# Changing a nanobody against a PhzF family protein

The target was a PhzF family phenazine biosynthesis protein from Pseudomonadota.

Target sequence, possibly a single domain: MTTRRFLQLDVFSARPGSGNPLAVVLDAQGLDDAAMQAIARWTKLPETTFVFPAESTHSSYRLRMFSPQKEVPFAGHPSVGTAHAVLEAGLAAPQDGVLVQDGIAGRLPLRVEQRGGNRSIAIRTPRARVAEQVDANDPRLRDALQGWPLGTLPPALMDGGRTWWVVELASEAALRGLQPDWDAIAGLAESTGSMGVFAYARAGAPGANDLAVR

Starting nanobody, numbered sequentially along the chain: EVQLVESGGGLVRAGGSLRLSCAASLRVFSNSGNTAGWFRQDPGKEREFVAAILLAFSLVSYPDSVKGRFTISKDNARNAVYLQMNNLKPEDTAVYYCAVGRGRIASPEDVDYWGQGTQVTVSS

Predicted complex (target, then binder):
């Protein structure tokens, strides 16, 4: 009988209960697509990730991501949360501070930093360009950003190999307290061909920020 | 009506092992949507999560305090769930409760059915 380690994490911030919940199945080898989809439905969380051993020396591990309804090719917070779980379980180690996840959307490098017992994991993307900058009242963004306490910078569709709507919030507290409408964000992603929304807030002290990833 | 009955508790010296069993009055351990688990309780404290298994896919989860020492498993033939406790420490002394829920069980609020409990005492 094969048992499989299962974790639930809050990814959005370091504070418990203030982030995006993520379920991680660390020992997924042998699960088929139907089983992974059924587990994701059972968790009822926005995403559930499934970790497999690396198939080459060019990656640290493989993963697949599922919402309760379907497989998702890539999502930011599941990538960050899974990297944390892999490190805590000792399933991989960074090389020169980098982990490489291998997903169905390709390989993704993640930067791992250790500061005073705290771990920071960030997605490294290619240089990004502004594909489109819009007013905060743009009709496409309305449902996804409804009720969000926005900062002063206009929302932008950023293209760094994958496209993201990048949205500034008014404060770190606003970011930590954010209650996203995930269905509206998914609708925005599909209608604009983007990966979703990347929300951030500027802090008063350099190096104190971790950016939330979605 | 679901009833859960624990057994296998007792007195053991530090470093020793015990195996707890949980038997159900119905086929709750055969239901693919159920999660089974174990909680423990010190006098005057809330019940603490110890282990869980999603029965359909054998997904297991443990807190750091018992990880590597305790193992949850199921036996479909006996309609039972077990907790193997190795390298026991005095702080593992508690009443251990079998638990079942229809979703994830990570806190007492998630539990649909509780057993009566079995005492585990670890002496130095």
């Amino acid at each position: 009988m094969t048992t499989r380690r299962f974790l639930q994490l809050d990814v959005f911030s370091a504070r418990p209960g203030s982030g995006n919940p993520l379920a991680v199945v660390l020992d997924a080898q042998g699960l088929d697509d139907a089983a992974m989809q059924a587990i994701a439905r059972w968790t009822k969380l926005p995403e559930t990730t499934f970790v497999f051993p690396a198939e080459s020396t060019h990656s640290s591990y493989r993963l697949r991501m599922f919402s309760p309804q379907k497989e998702v090719p890539f999502a930011g917070h599941p990538s960050v949360g899974t990297a944390h779980a892999v490190l805590e379980a000792g399933l991989a180690a960074p090389q020169d501070g980098v982990l490489v996840q291998d997903g169905i959307a390709g390989r993704l490098p993640l930067r791992v930093e250790q500061r005073g017992g705290n771990r920071s994991i960030a997605i490294r993307t290619p240089r990004a360009r502004v594909a489109e900058q819009v007013d905060a009242n743009d009709p496409r963004l309305r449902d996804a950003l409804q009720g969000w306490p926005l900062g002063t910078l206009p929302p932008a569709l950023m293209d760094g190999g994958r496209t993201w709507w990048v949205v500034e919030l008014a404060s770190e507290a606003a970011l930590r307290g954010l209650q996203p409408d995930w269905d509206a964000i998914a609708g925005l992603a599909e209608s604009t061909g983007s990966m979703g929304v990347f929300a951030y807030a500027r802090a008063g002290a350099p190096g104190a920020n971790d950016l939330a990833v979605r | 009506e679901v009833q859960l009955v624990e057994s296998g508790g007792g007195l053991v010296r530090a470093g020793g092992s015990l195996r707890l069993s949980c038997a159900a009055s119905l086929r709750v351990f055969s239901n693919s949507g159920n999660t089974a688990g174990w909680f423990r309780q010190d006098p005057g404290k809330e019940r603490e999560f110890v282990a869980a298994i999603l029965l359909a896919f054998s997904l297991v989860s443990y807190p750091d305090s018992v990880k590597g020492r305790f193992t949850i498993s199921k036996d479909n033939a006996r309609n039972a769930v077990y907790l193997q406790m190795n390298n026991l420490k005095p702080e593992d002394t508690a009443v251990y409760y079998c638990a079942v829920g229809r979703g994830r069980i990570a806190s007492p609020e998630d539990v649909d059915y509780w057993g009566q409990g079995t005492q585990v005492t670890v002496s130095s």

All structures and outcomes below came from computational prediction, and none was confirmed by experiment.

## Trial 1: p.Val60Gln

The change p.Val60Gln replaced a valine in the binder's CDR2 loop that lay against target Thr3 and made backbone-to-backbone hydrogen bonds with target Arg4 and Phe6. Predicted affinity was far lower, and the starting design remained the baseline. The variant could not be placed confidently on the target. Valine's branched side chain favors an extended backbone, so glutamine may have supported pairing with the target strand less well.

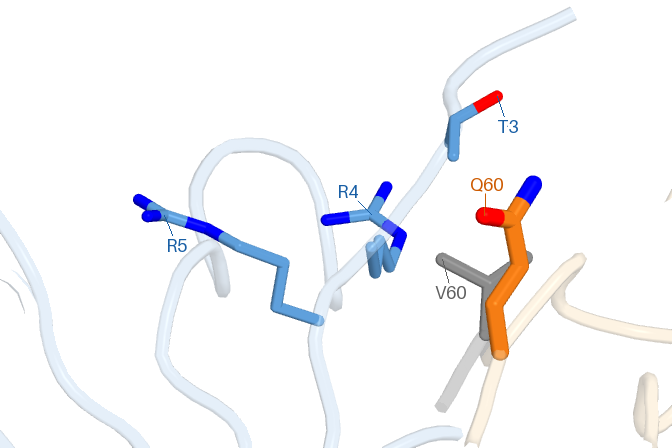
The change p.Val60Gln, with the old side chain in gray, the new one in orange, and target Thr3, Arg4 and Arg5 in blue. Here and below, any dashes link polar atoms that lie close in one sampled model; the text counts only contacts that most of the models share.

## Trial 2: p.Thr35Val + p.Arg102Asn + p.Arg104Asn

Binder Thr35 in CDR1 and Arg102 in CDR3 only grazed target Trp42. Binder Arg104, also in CDR3, rested against target Phe6, Trp42 and Leu45, and hydrogen-bonded to Gln8 and the Thr43 backbone. The combination ranked far worse than the baseline and was dropped. No reliable binding arrangement emerged. Asparagine at 104 was plausibly too short and polar to cover the aromatic surface, although its effect was not isolated.

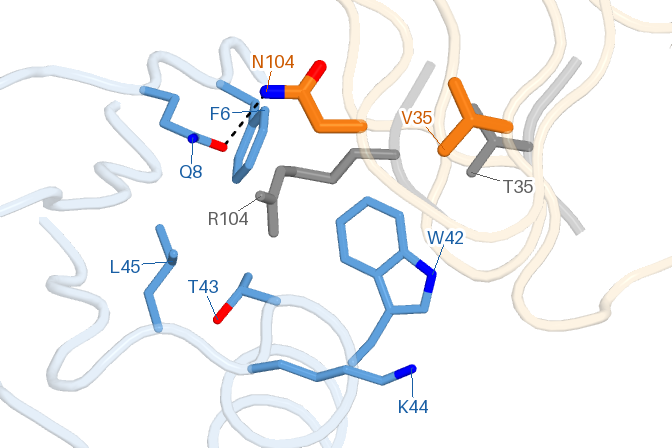
The changes p.Thr35Val + p.Arg104Asn near target Phe6, Gln8, Trp42 and Leu45.

## Trial 3: p.Leu59Val + p.Val60Arg

In CDR2, binder Leu59 nestled among target Arg4, Phe6, Val25 and Ile39, while its neighbor Val60 paired with the target strand. This variant came out far behind in the prediction and was not kept. Its position on the target was uncertain. The shorter valine may have underfilled a largely hydrophobic site, and arginine may have disturbed the pairing.

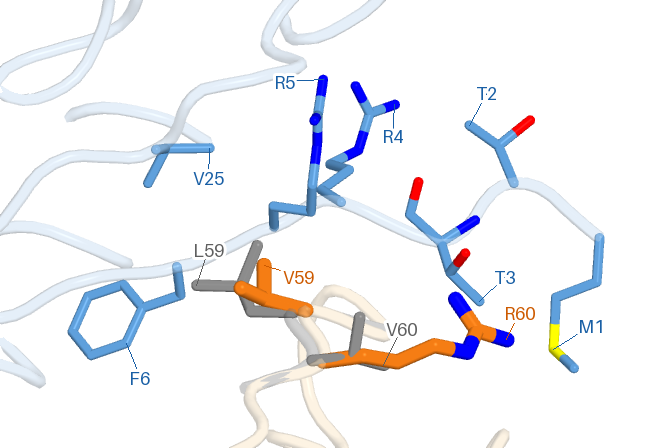
The changes p.Leu59Val + p.Val60Arg, overlaid on the baseline pose, with target Thr3, Arg4, Phe6 and Val25.

## Trial 4: p.Leu54Phe + p.Phe57Tyr

Both CDR2 positions faced helical target residues: binder Leu54 touched Trp42, and binder Phe57 touched Ala35, Ala38 and Ile39. The pair of changes was expected to enhance affinity and entered the baseline. Each new residue kept its predecessor's partners. Phenylalanine may have offered the tryptophan a broader surface, while tyrosine preserved ring packing and added a hydroxyl, but neither could be credited alone.

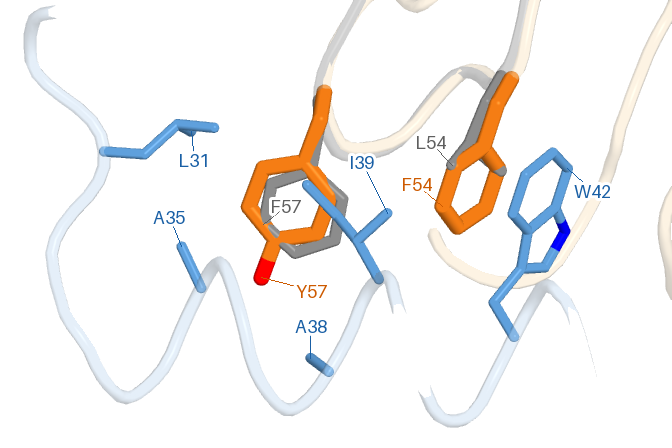
The changes p.Leu54Phe + p.Phe57Tyr beside target Leu31, Ala35, Ala38, Ile39 and Trp42.

## Trial 5: p.Ser58Trp + p.Leu59Glu + p.Arg104Tyr

Binder Ser58 in CDR2 touched target Thr3 and shared a backbone hydrogen bond with Arg4. Binder Leu59 occupied the site around target Val25, and binder Arg104 covered target Phe6, Trp42, Thr43 and Leu45. By the score, the variant was far inferior, so the baseline stood. No dependable complex was predicted. Putting glutamate's charge among nonpolar side chains was a likely cost, though the added rings may also have contributed.

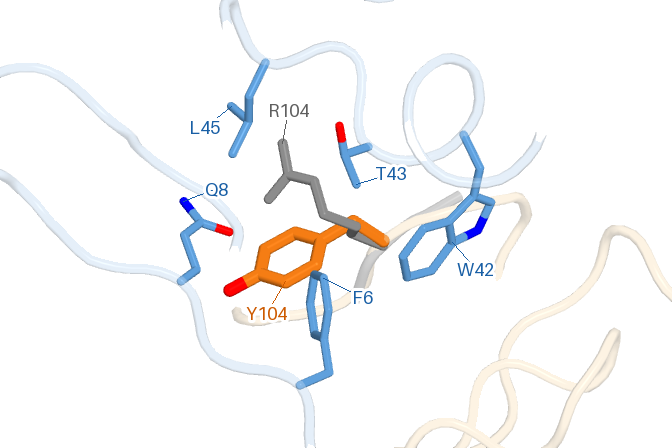
The change p.Arg104Tyr, overlaid on the baseline pose, with target Phe6, Gln8 and Trp42.

## Trial 6: p.Phe54Asp + p.Ser58Asn + p.Val60Trp

Binder Phe54 leaned on target Trp42, while binder Ser58 and Val60 touched target Thr3 and paired with the adjoining strand. The changes were expected to reduce affinity greatly and were discarded. The new contacts could not be established. Aspartate probably made a poor partner for the tryptophan ring, and extra bulk at 60 may have crowded the paired backbones.

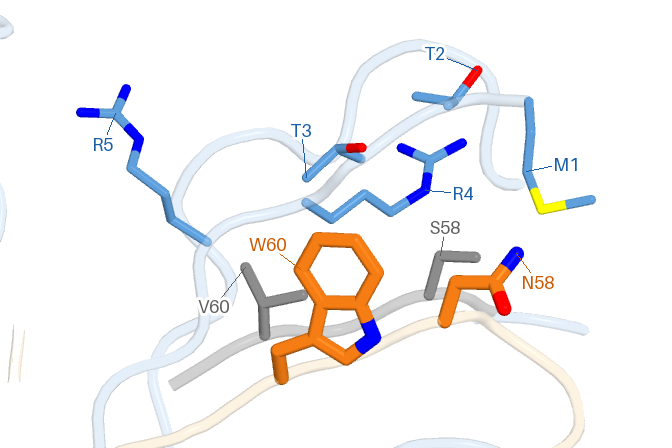
The changes p.Ser58Asn + p.Val60Trp alongside target Met1 through Arg5.

## Trial 7: p.Thr35Ser + p.Leu59Met + p.Ser61Gly

In this baseline, binder Thr35 hydrogen-bonded to target Trp42. Binder Leu59 contacted target Arg4, Phe6, Val25 and Ile39, and binder Ser61 in CDR2 also touched Phe6. The variant ranked far worse and was set aside, with no trustworthy placement on the target. Each replacement was more flexible or less branched, so together they may have loosened the binding surface.

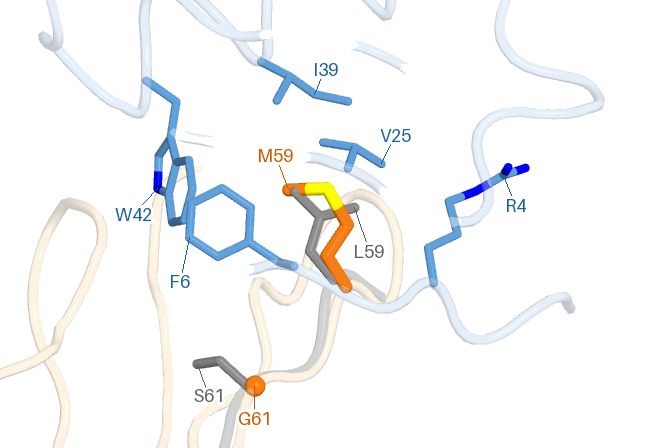
The changes p.Leu59Met + p.Ser61Gly with target Arg4, Phe6, Val25, Ile39 and Trp42.

## Trial 8: p.Ser61Ala + p.Arg104Asp

Binder Ser61 and Arg104 both touched target Phe6, and the arginine also reached target Gln8, Trp42, Thr43 and Leu45. Predicted affinity was lower, leaving the baseline unchanged. Binder Ala61 still met target Phe6, but binder Asp104 retained only target Trp42. The reduced coverage at 104 was the more likely cause.

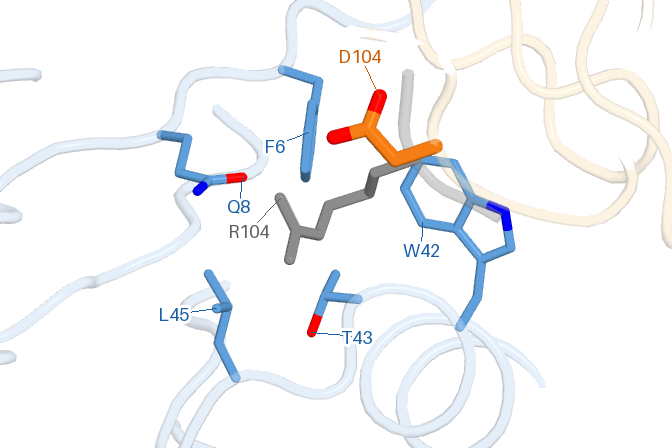
The change p.Arg104Asp with target Phe6, Gln8, Trp42, Thr43 and Leu45.

## Trial 9: p.Ser58Ala + p.Ser61Asp + p.Arg104Thr

Binder Ser58 lay along target Thr3 and Arg4, binder Ser61 met target Phe6, and binder Arg104 spanned the patch around target Phe6 and Trp42. The combination came out far behind in the prediction and was dropped. Binder Ala58 kept the old contacts and added target Met1, and binder Asp61 still touched target Phe6. Binder Thr104 reached only target Trp42. Lost coverage, perhaps compounded by a charge beside the phenylalanine ring, could explain the result.

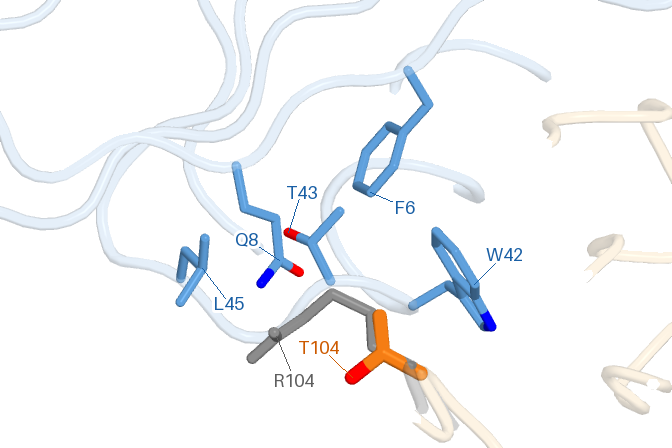
The change p.Arg104Thr with target Phe6, Gln8, Trp42, Thr43 and Leu45.

## Trial 10: p.Gly33Met + p.Tyr57Val + p.Arg104Met

Binder Gly33 in CDR1 scarcely reached target Trp42. Binder Tyr57 covered target Ala35, Ala38 and Ile39, and binder Arg104 bridged target Phe6 and Trp42. This variant was far inferior by the score and was not retained. Its binding geometry was unresolved. Valine may have been too small to replace a ring against the helix, but the three effects could not be separated.

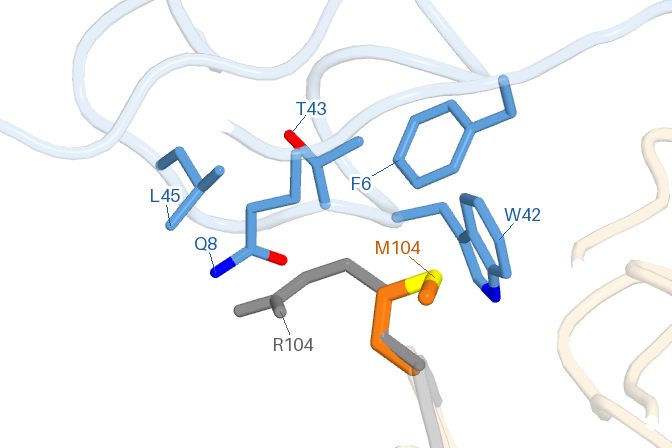
The change p.Arg104Met near target Phe6, Gln8 and Trp42.

## Trial 11: p.Leu59Ala + p.Arg104Asn

Binder Leu59 and Arg104 shared target Phe6, with the leucine extending toward target Val25 and Ile39 and the arginine toward target Trp42. Predicted affinity was much lower, and the baseline held. The prediction offered no convincing complex. Shortening both side chains probably removed much of the packing around target Phe6.

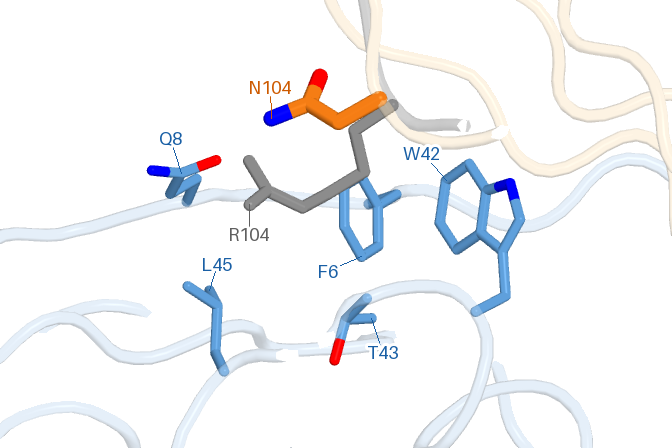
The change p.Arg104Asn, overlaid on the baseline pose, with target Phe6, Gln8 and Trp42.

## Trial 12: p.Phe54Tyr + p.Leu59Glu + p.Ser61Tyr

Binder Phe54 contacted target Trp42, binder Leu59 sat among target Arg4, Phe6, Val25 and Ile39, and binder Ser61 bordered that same Phe6. The set ranked far worse and was discarded. It yielded no reliable contacts. As in trial 5, glutamate in a hydrophobic site was a reasonable suspect, again accompanied by other changes.

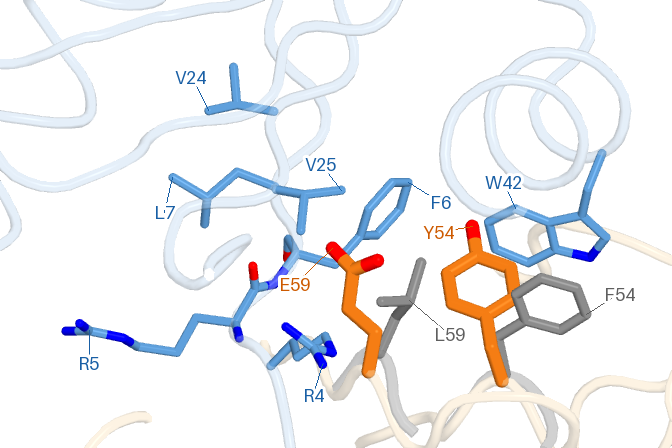
The changes p.Phe54Tyr + p.Leu59Glu, overlaid on the baseline pose, with target Arg4, Phe6, Val25 and Trp42.

## Trial 13: p.Phe54Tyr + p.Tyr57Leu + p.Arg102Trp

Target Trp42 lay against binder Phe54 and was only brushed by binder Arg102, while binder Tyr57 rested on target Ala35, Ala38 and Ile39. These changes were expected to reduce affinity sharply and were not adopted. The binder's placement was uncertain. Leucine's hydrophobicity may not have made up for a lost flat ring at 57, though either of the other changes could also have interfered.

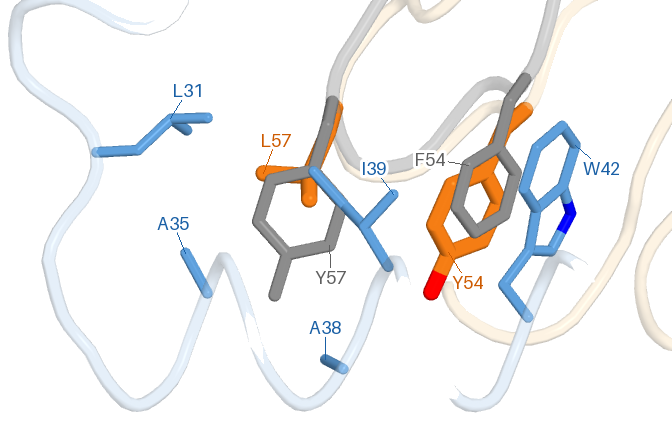
The changes p.Phe54Tyr + p.Tyr57Leu beside target Ala35, Ala38, Ile39 and Trp42.

## Trial 14: p.Val60Asp + p.Arg104Glu

Binder Val60 paired through its backbone with target Arg4 and Phe6, and binder Arg104 lay across target Phe6 and Trp42 while hydrogen-bonding to Gln8. In the prediction the variant came out far behind, so the baseline stayed. No well-defined interface was found. Aspartate tends to disfavor strands, and glutamate may have been poorly suited to the aromatic patch.

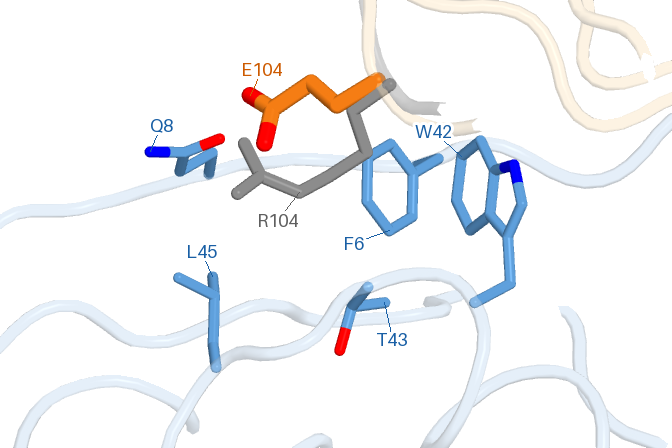
The change p.Arg104Glu, overlaid on the baseline pose, with target Phe6, Gln8 and Trp42.

## Trial 15: p.Tyr57Gln + p.Ser58Gly

Binder Tyr57 faced target Ala35, Ala38 and Ile39, and its neighbor Ser58 engaged target Thr3 and the Arg4 backbone. The pair was far inferior by the score and was dropped. The variant could not be positioned with confidence. Glutamine removed the aromatic surface, and glycine may have made the adjacent backbone too mobile to pair well.

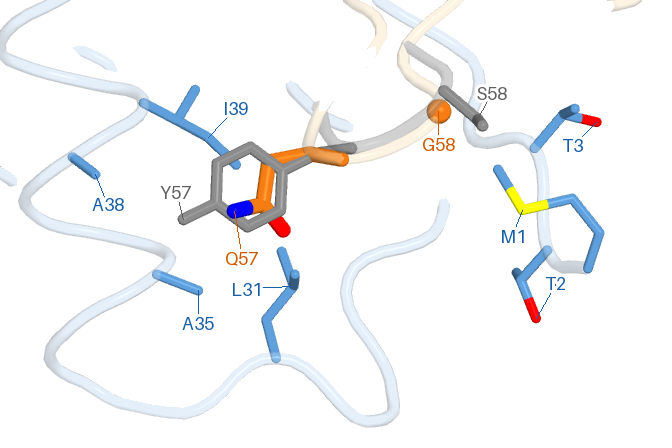
The changes p.Tyr57Gln + p.Ser58Gly with target Thr3, Ala35, Ala38 and Ile39.

## Trial 16: p.Arg104Pro

Binder Arg104 contacted target Phe6, Trp42, Thr43 and Leu45, with hydrogen bonds to Gln8 and the Thr43 backbone. With p.Arg104Pro, predicted affinity was higher, and this variant became the baseline. Proline kept the packing against target Phe6, Trp42 and Thr43 but gave up Leu45 and the hydrogen bonds. Binder Ser61 also lost its contact with target Phe6. Arginine's hydrogen bonds were thus dispensable here, perhaps because a compact, nonpolar ring fitted the aromatic patch and stiffened CDR3.

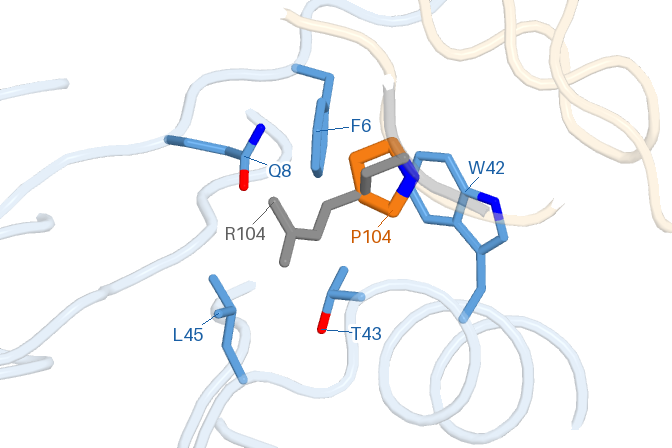
The change p.Arg104Pro with target Phe6, Gln8, Trp42, Thr43 and Leu45.

## Trial 17: p.Arg102Leu

Binder Arg102 in CDR3 made only marginal contact with target Trp42. The p.Arg102Leu variant ranked worse, so arginine was retained. Leucine found no consistent partner. Elsewhere, binder Thr35 and Leu59 lost packing against target Trp42, and binder Pro104 lost target Phe6. These indirect losses suggested that Arg102 helped position the surrounding binding surface.

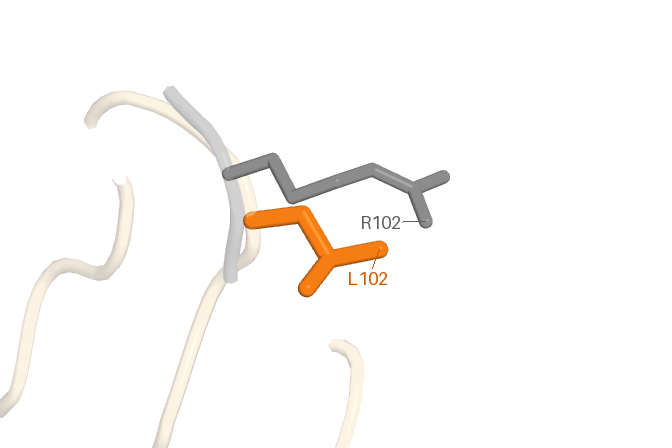
The change p.Arg102Leu, with no target residue near enough to be drawn.

## Trial 18: p.Ser30Arg + p.Gly33Met + p.Phe54Met

Binder Ser30 and Gly33 in CDR1 had no persistent target contact, whereas binder Phe54 lay against target Trp42. The combination came out ahead in the prediction and became the baseline.

Binder Arg30 still lacked a steady partner, and binder Met54 stayed on target Trp42. Binder Met33 now touched target Ala38 and Trp42, and its backbone hydrogen-bonded to the latter. Further hydrogen bonds linked binder Ser61 to the target Phe6 backbone, and the binder Arg102 backbone to target Trp42. Binder Tyr57 exchanged target Ala38 for Leu31, while binder Thr35 lost its packing on target Trp42. Fuller enclosure of the helix may explain the gain, but no change was isolated, and p.Gly33Met had also been part of the far inferior variant in trial 10.

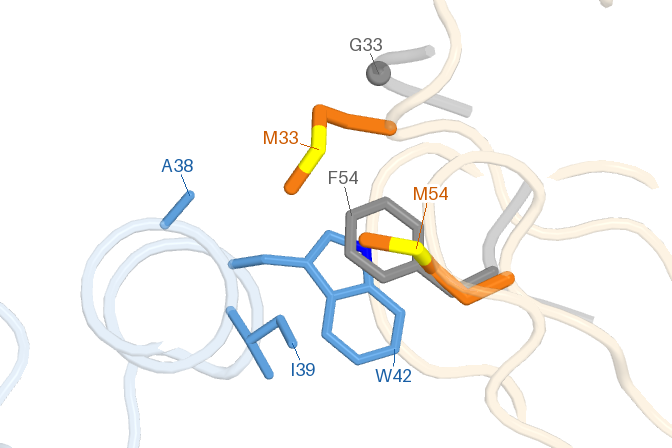
The changes p.Gly33Met + p.Phe54Met beside target Ala38, Ile39 and Trp42.

## What this target wants from a binder

The best design overall carried p.Ser30Arg + p.Gly33Met + p.Leu54Met + p.Phe57Tyr + p.Arg104Pro. It ranked far better than the start, and its interface was predicted with confidence.

Final sequence: EVQLVESGGGLVRAGGSLRLSCAASLRVFRNSMNTAGWFRQDPGKEREFVAAIMLAYSLVSYPDSVKGRFTISKDNARNAVYLQMNNLKPEDTAVYYCAVGRGPIASPEDVDYWGQGTQVTVSS

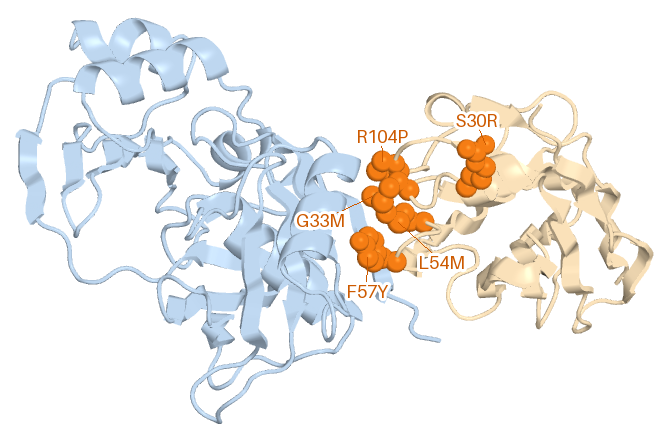
The whole final complex, with the target in pale blue, the binder in pale orange, and side chains differing from the start as orange spheres.

The predictions favored backbone pairing of binder Ser58, Val60 and Ser61 with the target strand at Arg4 and Phe6, with small residues at 58 and 61 flanking a strand-forming valine. Within that stretch, they favored a branched hydrophobic leucine at binder position 59, reaching target Phe6, Val25, Ile39 and Trp42.

Against the target helix, they preferred an aromatic ring at binder position 57. Around target Trp42, they favored the nonpolar side chains of binder Met33, Met54 and Pro104, with Arg102 retained, apparently in a supporting role.

The predictions argued against glutamine at binder position 60 and leucine at 102, each tested alone. Evidence from combined changes, and therefore less certain, also argued against replacing Leu59, removing the ring at 57, introducing glycine into the paired segment, or placing acidic side chains against the target's hydrophobic surface.